Substitutions in a nanobody against KhpA

Target, the RNA-binding protein KhpA from the Terrabacteria group: MSSIAAESKSISGLLEYLIKSLVDDPESVTITEVERPDITVYEVRVAPGDLGRIIGKQGRVVNALRTVARAAARGERRVQVEVISDAS

Starting nanobody, numbered sequentially along the chain: DVQLVESGGGLVQAGGSLRLSCAASGFTFSDYWMYWGRQAPGKGREWVSGISSDGDVTAYASSVKGRFTISRDNAKNTLYLQMNNLKPEDTALYYCARPEDDDADFGDLDGFHWGQGTQVTVSS

Structure prediction before any mutation:
């Protein structure tokens, strides 16, 4: 049976699922996982019109997404979330 | 009253770097997401970058991703923008911004307090 560690691609899947439920253009949502020596970065791309929905009031939405991602990593690795607004 | 004062702009050749600063006063800086915007001559104001109140979440326009780095120092009430590999199309007046109220949407520019800006000019 797969372990929770084998669920690393499910962190990206979980973020994608949550973000797609929050935005007006879910087809523009992508999550890219970038591995670095001591940190994993989740790059979140949304349509420009959806940036405010992802950040939310005083960043509450994106901070909640960050908290979920870090909880899913179970403190085993440093996690960062970057939001990128694609105009193209 | 809220004050945002930008500095660090100047003239630089393409490929060069600049570091912008924004001194904040009149509010609890550490409670707020902070943003950089810019306005090129003859164009509307556009979003450049944002950073969460604790600095752990950042956001970038795709045109600057990988070249610009937003950061903040909450002990000094200062927001920063490190701009590397500058291009002529980065020429603009750069503004620091804070949301006006709880539901500020980045797409609504009137929902922010803006500084007076600092000029960045990139020669080709």
């Amino acid at each position: 049976m797969s372990s929770i560690a084998a669920e690393s691609k499910s962190i990206s899947g979980l973020l994608e699922y949550l973000i797609k439920s929050l935005v007006d253009d879910p087809e523009s949502v992508t999550i890219t996982e970038v591995e670095r020596p001591d940190i994993t970065v989740y790059e979140v791309r949304v349509a420009p019109g959806d940036l405010g929905r992802i950040i939310g009031k005083q960043g509450r939405v994106v901070n909640a997404l960050r908290t979920v991602a870090r909880a899913a990593a179970r403190g085993e690795r440093r996690v960062q979330v970057e939001v990128i607004s694609d105009a193209s | 009253d809220v004050q945002l004062v930008e500095s660090g702009g100047g003239l630089v050749q393409a490929g060069g770097s600049l570091r912008l600063s924004c001194a904040a006063s009149g509010f609890t800086f550490s409670d707020y997401w902070m943003y950089w915007g810019r306005q090129a001559p003859g164009k509307g104001r556009e979003w450049v970058s944002g950073i969460s109140s604790d600095g752990d979440v950042t956001a970038y326009a795709s045109s600057v991703k990988g070249r610009f780095t937003i950061s903040r120092d909450n002990a000094k009430n200062t927001l920063y923008l490190q701009m590397n590999n500058l291009k002529p199309e980065d020429t603009a007046l750069y503004y620091c911004a804070r949301p006006e109220d709880d539901d500020a949407d980045f797409g609504d520019l009137d929902g922010f307090h803006w500084g007076q800006g600092t000029q960045v000019t990139v020669s080709s």

All structures and effects on binding described here are computed predictions, not measurements.

Trial 1. Q: True or false: D56S with D102S makes the nanobody a weaker binder.
A: False; its predicted binding barely shifts, and the starting design remains the current lead. In the binder's CDR2, Ser56 still rests against target Arg66 but lacks the aspartate's salt bridges to Arg66 and Arg70, and binder Asp54 loses its bridge too. In CDR3, Ser102 gives up a hydrogen bond to target Gln58. These polar links seem dispensable here, unless new contact between binder Phe106 and target Ile55 compensates.

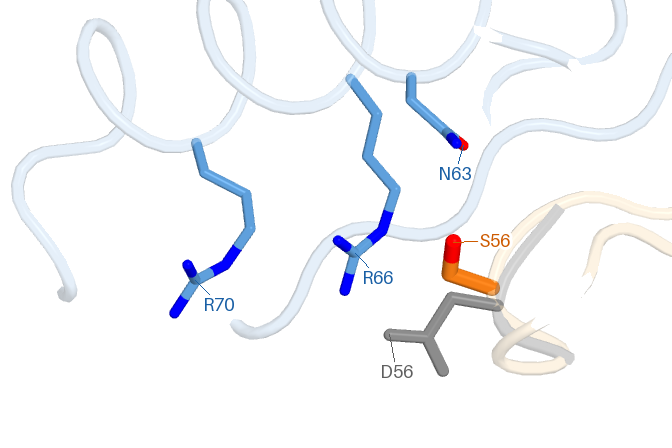
D56S near target Asn63, Arg66 and Arg70, with the old side chain gray, the new one orange and target residues blue. Here and below, any dashes link polar atoms that lie close in one sampled model; the description keeps to bonds found in a majority of the models.

Trial 2. Q: Is the effect of Y35K, D103R and F106A on affinity positive, negative, or null?
A: Negative, in the prediction. The variant cannot be placed reliably, so only the old contacts offer clues. Alanine removes the binder ring that lies against target Leu51, while the new positive charges replace residues that graze target Ile55 and Lys57. Lost hydrophobic contact and charge repulsion are both plausible causes.

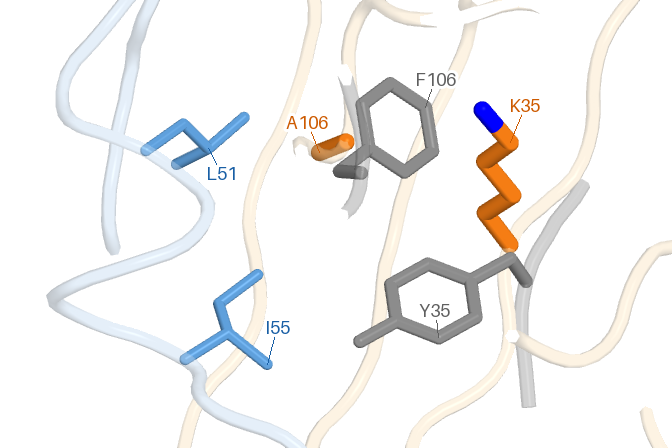
F106A and Y35K with target Leu51 and Ile55.

Trial 3. Q: Do S53W and D54F do anything to binding at all?
A: Yes, they are predicted to strengthen it, and this variant becomes the current lead. Binder Ser53 has no consistent partner, whereas Trp53 lays its broad ring against Asn63 on a target helix. Binder Phe54 forfeits a salt bridge to target Arg66 and finds nothing lasting in return. Tryptophan looks the likelier contributor, though it is not tested alone.

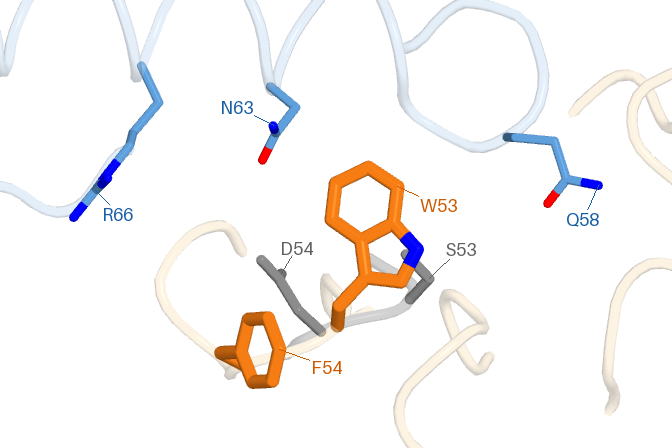
S53W and D54F with target Gln58, Asn63 and Arg66.

Trial 4. Q: True or false: V57T with P99A weakens binding.
A: True, predicted binding weakens, and no dependable bound structure emerges. Binder Val57 nestles among target Val62, Arg66 and Val81. Threonine has a similar shape but brings a hydroxyl, which may suit this largely nonpolar spot poorly. Binder Pro99 only brushes target Gln58, although replacing it could also loosen CDR3.

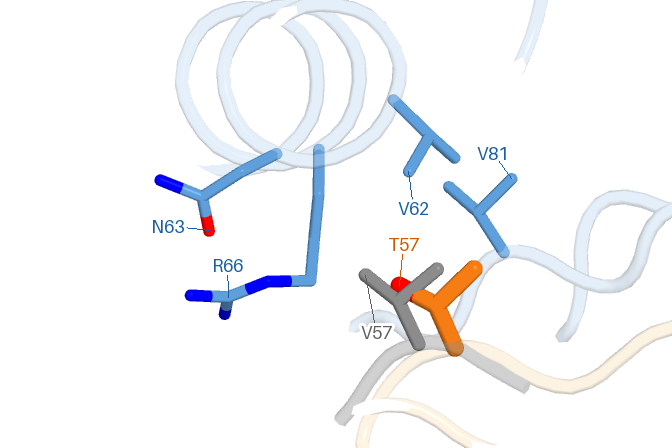
V57T with target Val62, Asn63, Arg66 and Val81.

Trial 5. Q: Is the effect of S52G and P99S on affinity positive, negative, or null?
A: Essentially null, as modelled, so neither is kept. Binder Ser99 gains a hydrogen bond to target Gln58, something proline's side chain cannot offer. Meanwhile, binder position 52 loses a faint contact with target Asn63, and binder Val57 eases off target Val81. The gains and losses may cancel.

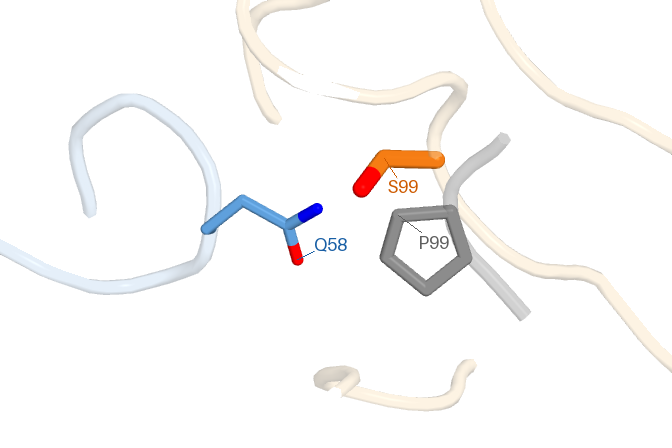
P99S with target Gln58.

Trial 6. Q: Do G55S and P99Q change binding at all?
A: Yes, computed binding strengthens, and both join the current lead. The longer, polar Gln99 lies against target Gln58 and hydrogen-bonds to its backbone, while binder Ser55 just reaches target Gln80. Binder Ser62 also trades a backbone hydrogen bond with target Ser85 for one with Asp86. The closer hold on Gln58 may help, but the two substitutions cannot be separated.

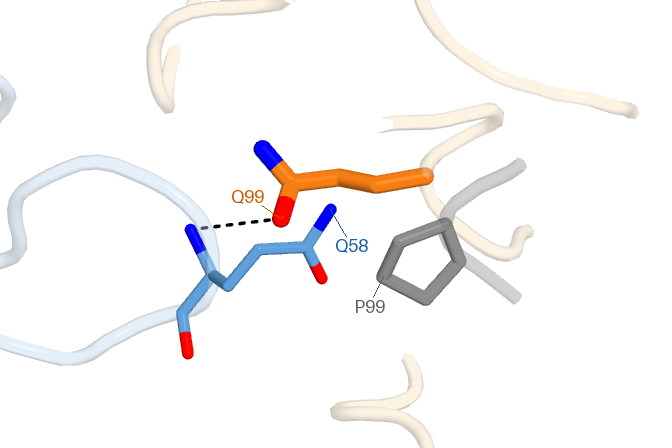
P99Q with target Gln58.

Trial 7. Q: True or false: S55I with F106Y makes a weaker binder.
A: True, it is predicted to be weaker. Binder Ile55 loses serine's light touch on target Gln80. Binder Tyr106 covers target Leu51 and Ile55 just as phenylalanine does. Its added hydroxyl may be unwelcome on that hydrophobic patch, but the contacts alone explain little.

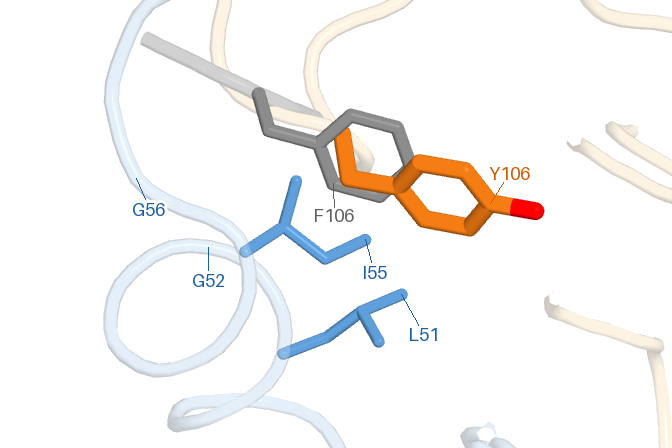
F106Y with target Leu51, Gly52, Ile55 and Gly56.

Trial 8. Q: Is the effect of V57I and A104T on affinity positive, negative, or null?
A: Strongly negative, by prediction. The larger Ile57 keeps target Val62 and Arg66 and picks up Asn63, but loses Val81. Binder Gln99 also stops leaning on target Gln58, while binder position 104 skims target Lys57 before and after. The nanobody may sit less well across the target's helix and strand, though these are small changes for so large a drop.

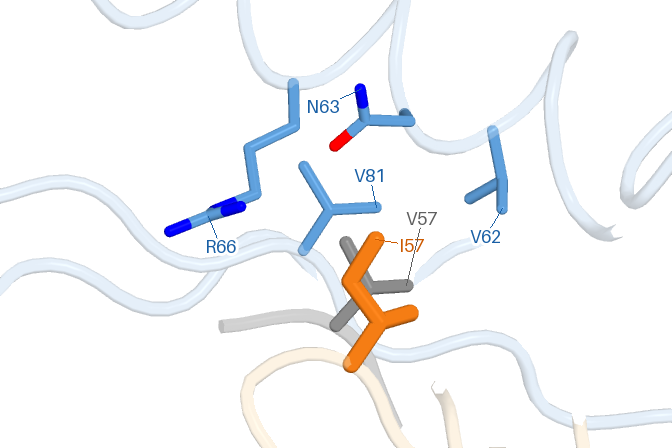
V57I with target Val62, Asn63, Arg66 and Val81.

Trial 9. Q: Do A104T and D105E do anything to binding?
A: Not really; the pair is predicted to be neutral, and the current lead stands. Both CDR3 positions start at the fringe of target Lys57. Thr104 stays there, and Glu105 makes no lasting contact. This tolerance suggests that A104T alone does not explain the previous trial.

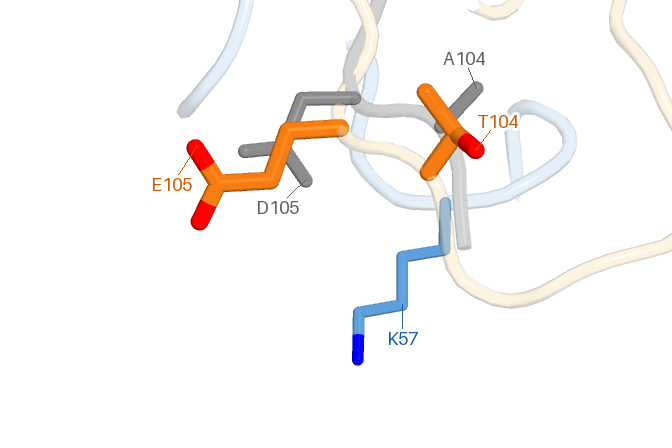
A104T and D105E with target Lys57.

Trial 10. Q: True or false: V57L, Q99L and D103I together weaken binding.
A: True, predicted binding becomes much weaker, with no trustworthy placement on the target. Leu57 branches differently from valine and may fit poorly between target Val62 and Val81. Binder Leu99 has no amide to offer target Gln58, and binder Ile103 removes a negative charge near target Lys57. Any of these could contribute.

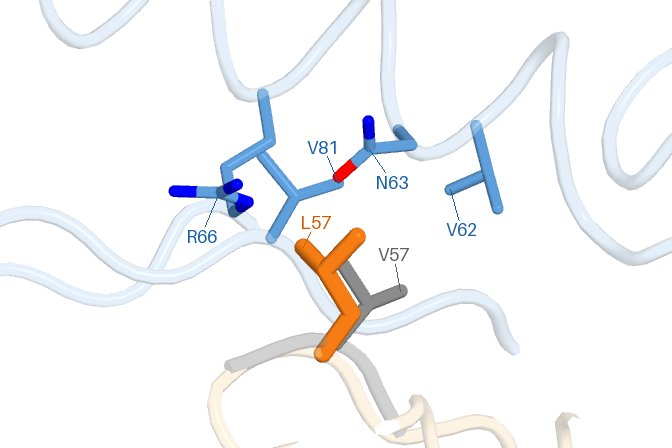
V57L with target Val62, Asn63, Arg66 and Val81.

Trial 11. Q: Is the effect of W33Y and Q99H positive, negative, or null?
A: Negative for modelled affinity. In CDR1, Trp33 spreads over target Gln58, Gly59 and Val62, whereas the smaller tyrosine covers only Gly59. Glycine leaves the target's backbone exposed, which probably suits a wide, flat ring. Binder His99 stays against target Gln58 but lacks glutamine's hydrogen bond, so both substitutions give something up.

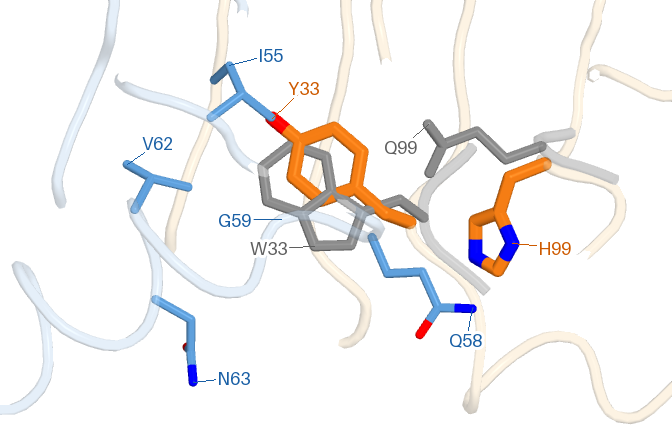
W33Y and Q99H with target Ile55, Gln58, Gly59, Val62 and Asn63.

Trial 12. Q: Do F54D, A104T and F112Y affect binding at all?
A: Yes, they strengthen it in the prediction, and all three enter the current lead. Restoring binder Asp54 recovers the salt bridge to target Arg66, now with Trp53 alongside. Binder Asp56 gains a bridge to target Arg78, though binder Thr58 loses a hydrogen bond to target Glu82. Neither Thr104 nor Tyr112 in CDR3 consistently meets the target, so charge pairing is a plausible but unproven explanation.

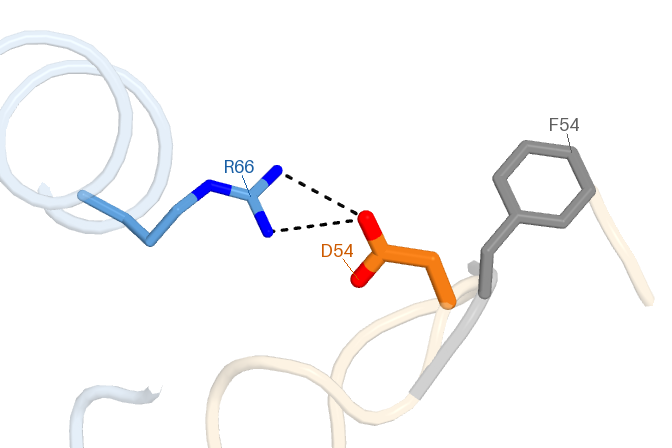
F54D with target Arg66.

Trial 13. Q: True or false: S55L with T58H makes a weaker binder.
A: False; expected binding hardly moves, and neither is carried forward. Like serine, binder Leu55 only grazes target Gln80. Binder position 58 pairs with the target strand at Val81 and Val83 through backbone hydrogen bonds, which histidine preserves. That probably explains why a different side chain can be accommodated.

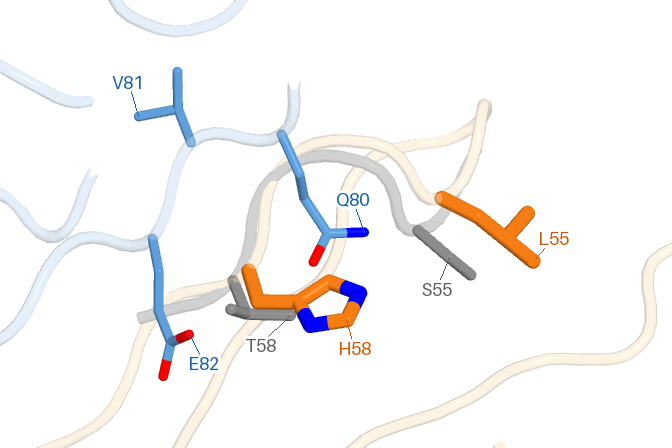
T58H and S55L with target Gln80, Val81 and Glu82.

Trial 14. Q: Is the effect of T58I and F106V on affinity positive, negative, or null?
A: Negative, and the computed loss is large. Binder Ile58 keeps its backbone bonds, but nearby Asp56 loses its own to target Val81. Binder Val106 still meets target Leu51 and Ile55 and adds Gly52, yet offers less surface than an aromatic ring. Frayed strand pairing, thinner hydrophobic cover or both may be responsible.

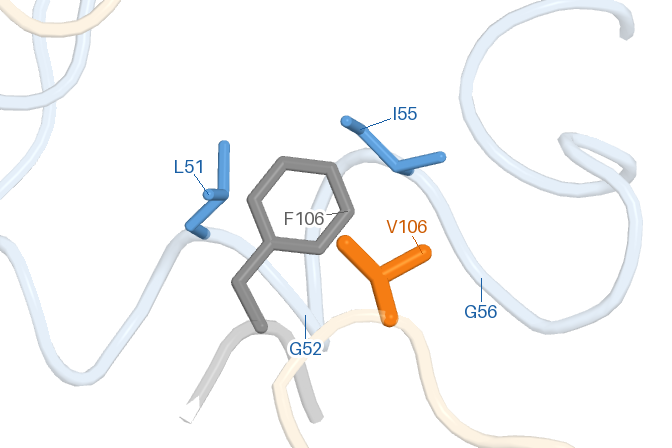
F106V with target Leu51, Gly52, Ile55 and Gly56, the old binder overlaid on the new pose.

Trial 15. Q: Do V57I and Q99A do anything to binding?
A: Yes, predicted binding strengthens, making this the current lead. Binder Ile57 adds target Asn63 while keeping Val62, Arg66 and, unlike in trial 8, Val81. By now binder Gln99 only brushes target Gln58, so alanine sacrifices little. The contrast with trial 8 suggests that isoleucine's fit depends on the surrounding sequence, perhaps including a smaller residue at 99.

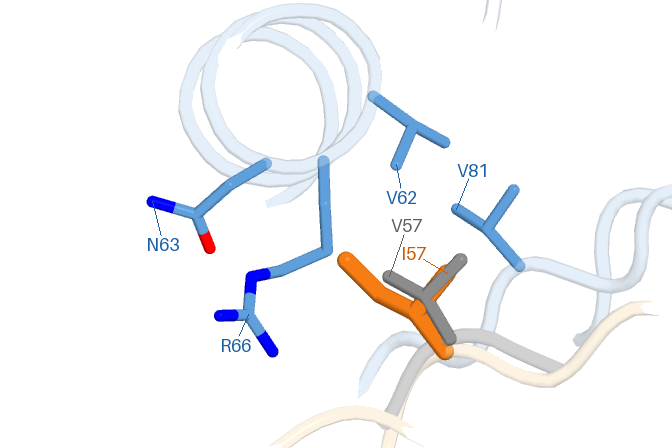
V57I with target Val62, Asn63, Arg66 and Val81.

Trial 16. Q: True or false: Y35D with D105E weakens binding.
A: False, the nanobody becomes a stronger binder as modelled, and the current lead takes both. Binder Asp105 by this stage forms a salt bridge with target Lys57; the longer glutamate keeps it and also lies along the lysine. Binder Asp35 drops a faint contact with target Ile55, and binder Ser62 shifts its hydrogen bonds from target Asp86 to Ser85. D105E is also part of a neutral pair in trial 9, so the gain may depend on context or on Y35D.

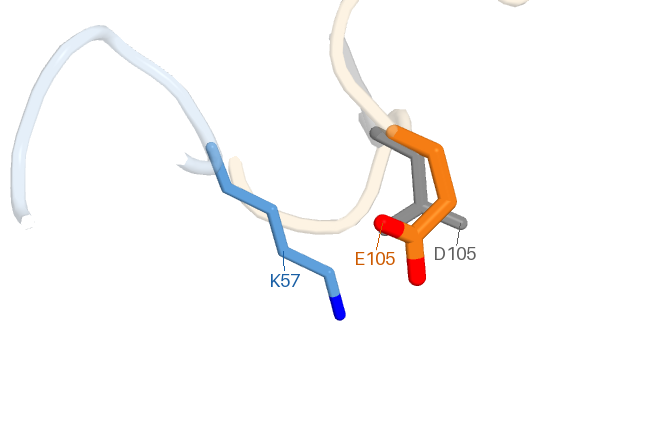
D105E with target Lys57.

Trial 17. Q: Is the effect of D56K, T58M and F106W positive, negative, or null?
A: Sharply negative for predicted affinity, and the variant's position on the target is uncertain. Binder Asp56 pairs with target Arg66 and hydrogen-bonds to Gln80, so lysine there may be repelled. Trp106 could be too bulky for the patch at target Leu51, Gly52 and Ile55, and Met58 alters the binder's pairing strand. Their separate shares are unknown.

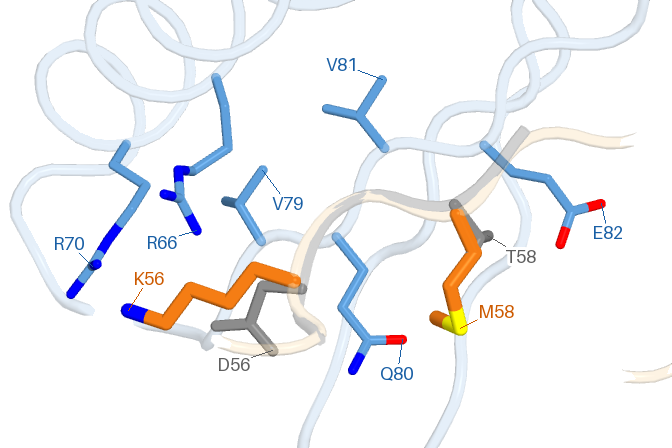
D56K and T58M overlaid on the earlier design's pose, with target Arg66, Arg70 and Val79 through Glu82.

Trial 18. Q: Do W53Y and D56F change binding at all?
A: Yes, they greatly weaken it in the prediction. Binder Phe56 touches a broad area, including target Leu65, Ala69 and Val79, but surrenders the Arg66 salt bridge and Gln80 hydrogen bond. Binder Tyr53 exchanges contact with target Asn63 for a hydrogen bond to Arg66, and binder Trp33 comes away from target Gln58 and Gly59. Since serine at 56 is tolerated in trial 1, added bulk or the loss of Trp53 may matter more than the missing charge.

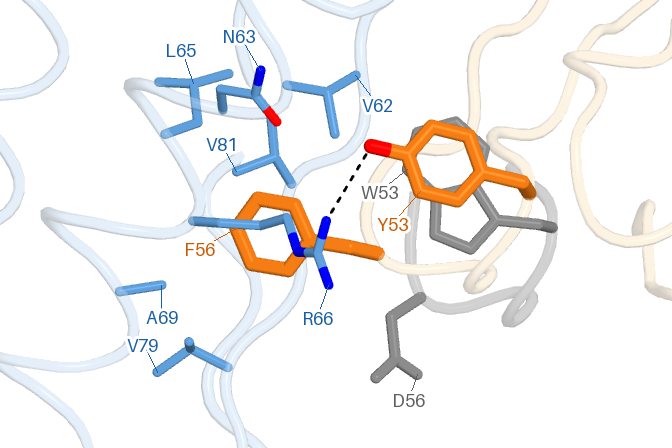
D56F and W53Y with target Val62, Asn63, Leu65, Arg66, Ala69, Val79 and Val81.

The best design overall comes from trial 16 and carries Y35D, S53W, G55S, V57I, P99A, A104T, D105E and F112Y relative to the start. It is predicted to bind far better than the starting nanobody, and its interface is modelled with confidence.

Final sequence: DVQLVESGGGLVQAGGSLRLSCAASGFTFSDYWMDWGRQAPGKGREWVSGISWDSDITAYASSVKGRFTISRDNAKNTLYLQMNNLKPEDTALYYCARAEDDDTEFGDLDGYHWGQGTQVTVSS

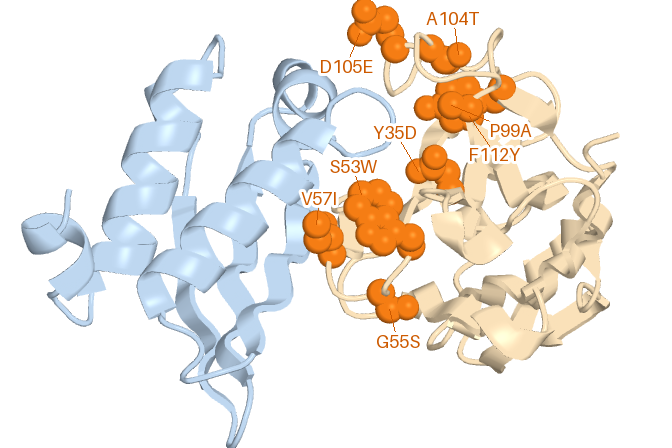
The final complex, with the target pale blue, the binder pale orange and side chains that differ from the start as orange spheres.

Against KhpA, the predictions favor a binder whose backbone at 56, 58, 60 and 62 pairs with the target strand from Val81 to Ser85. Hydrophobic side chains cover the neighboring surface: binder Trp33 over target Gly59 and Val62, binder Trp47 and Phe106 at target Leu51, and binder Trp53 on target Asn63. Binder position 57 suits valine or, where it can keep contact with target Val81, isoleucine.

Around this core, the predictions favor complementary charges. Binder Asp54 and Asp56 face target Arg66, binder Asp102 and Glu105 meet target Arg60 and Lys57, and binder Lys65 pairs with target Glu82, though not every salt bridge appears essential.

The substitutions to avoid, each seen only alongside others, are tyrosine at binder position 33, lysine or phenylalanine at 56, threonine or leucine at 57, and every tested replacement of Phe106. Touching more of the target does not by itself improve predicted binding, particularly when established contacts are lost in exchange.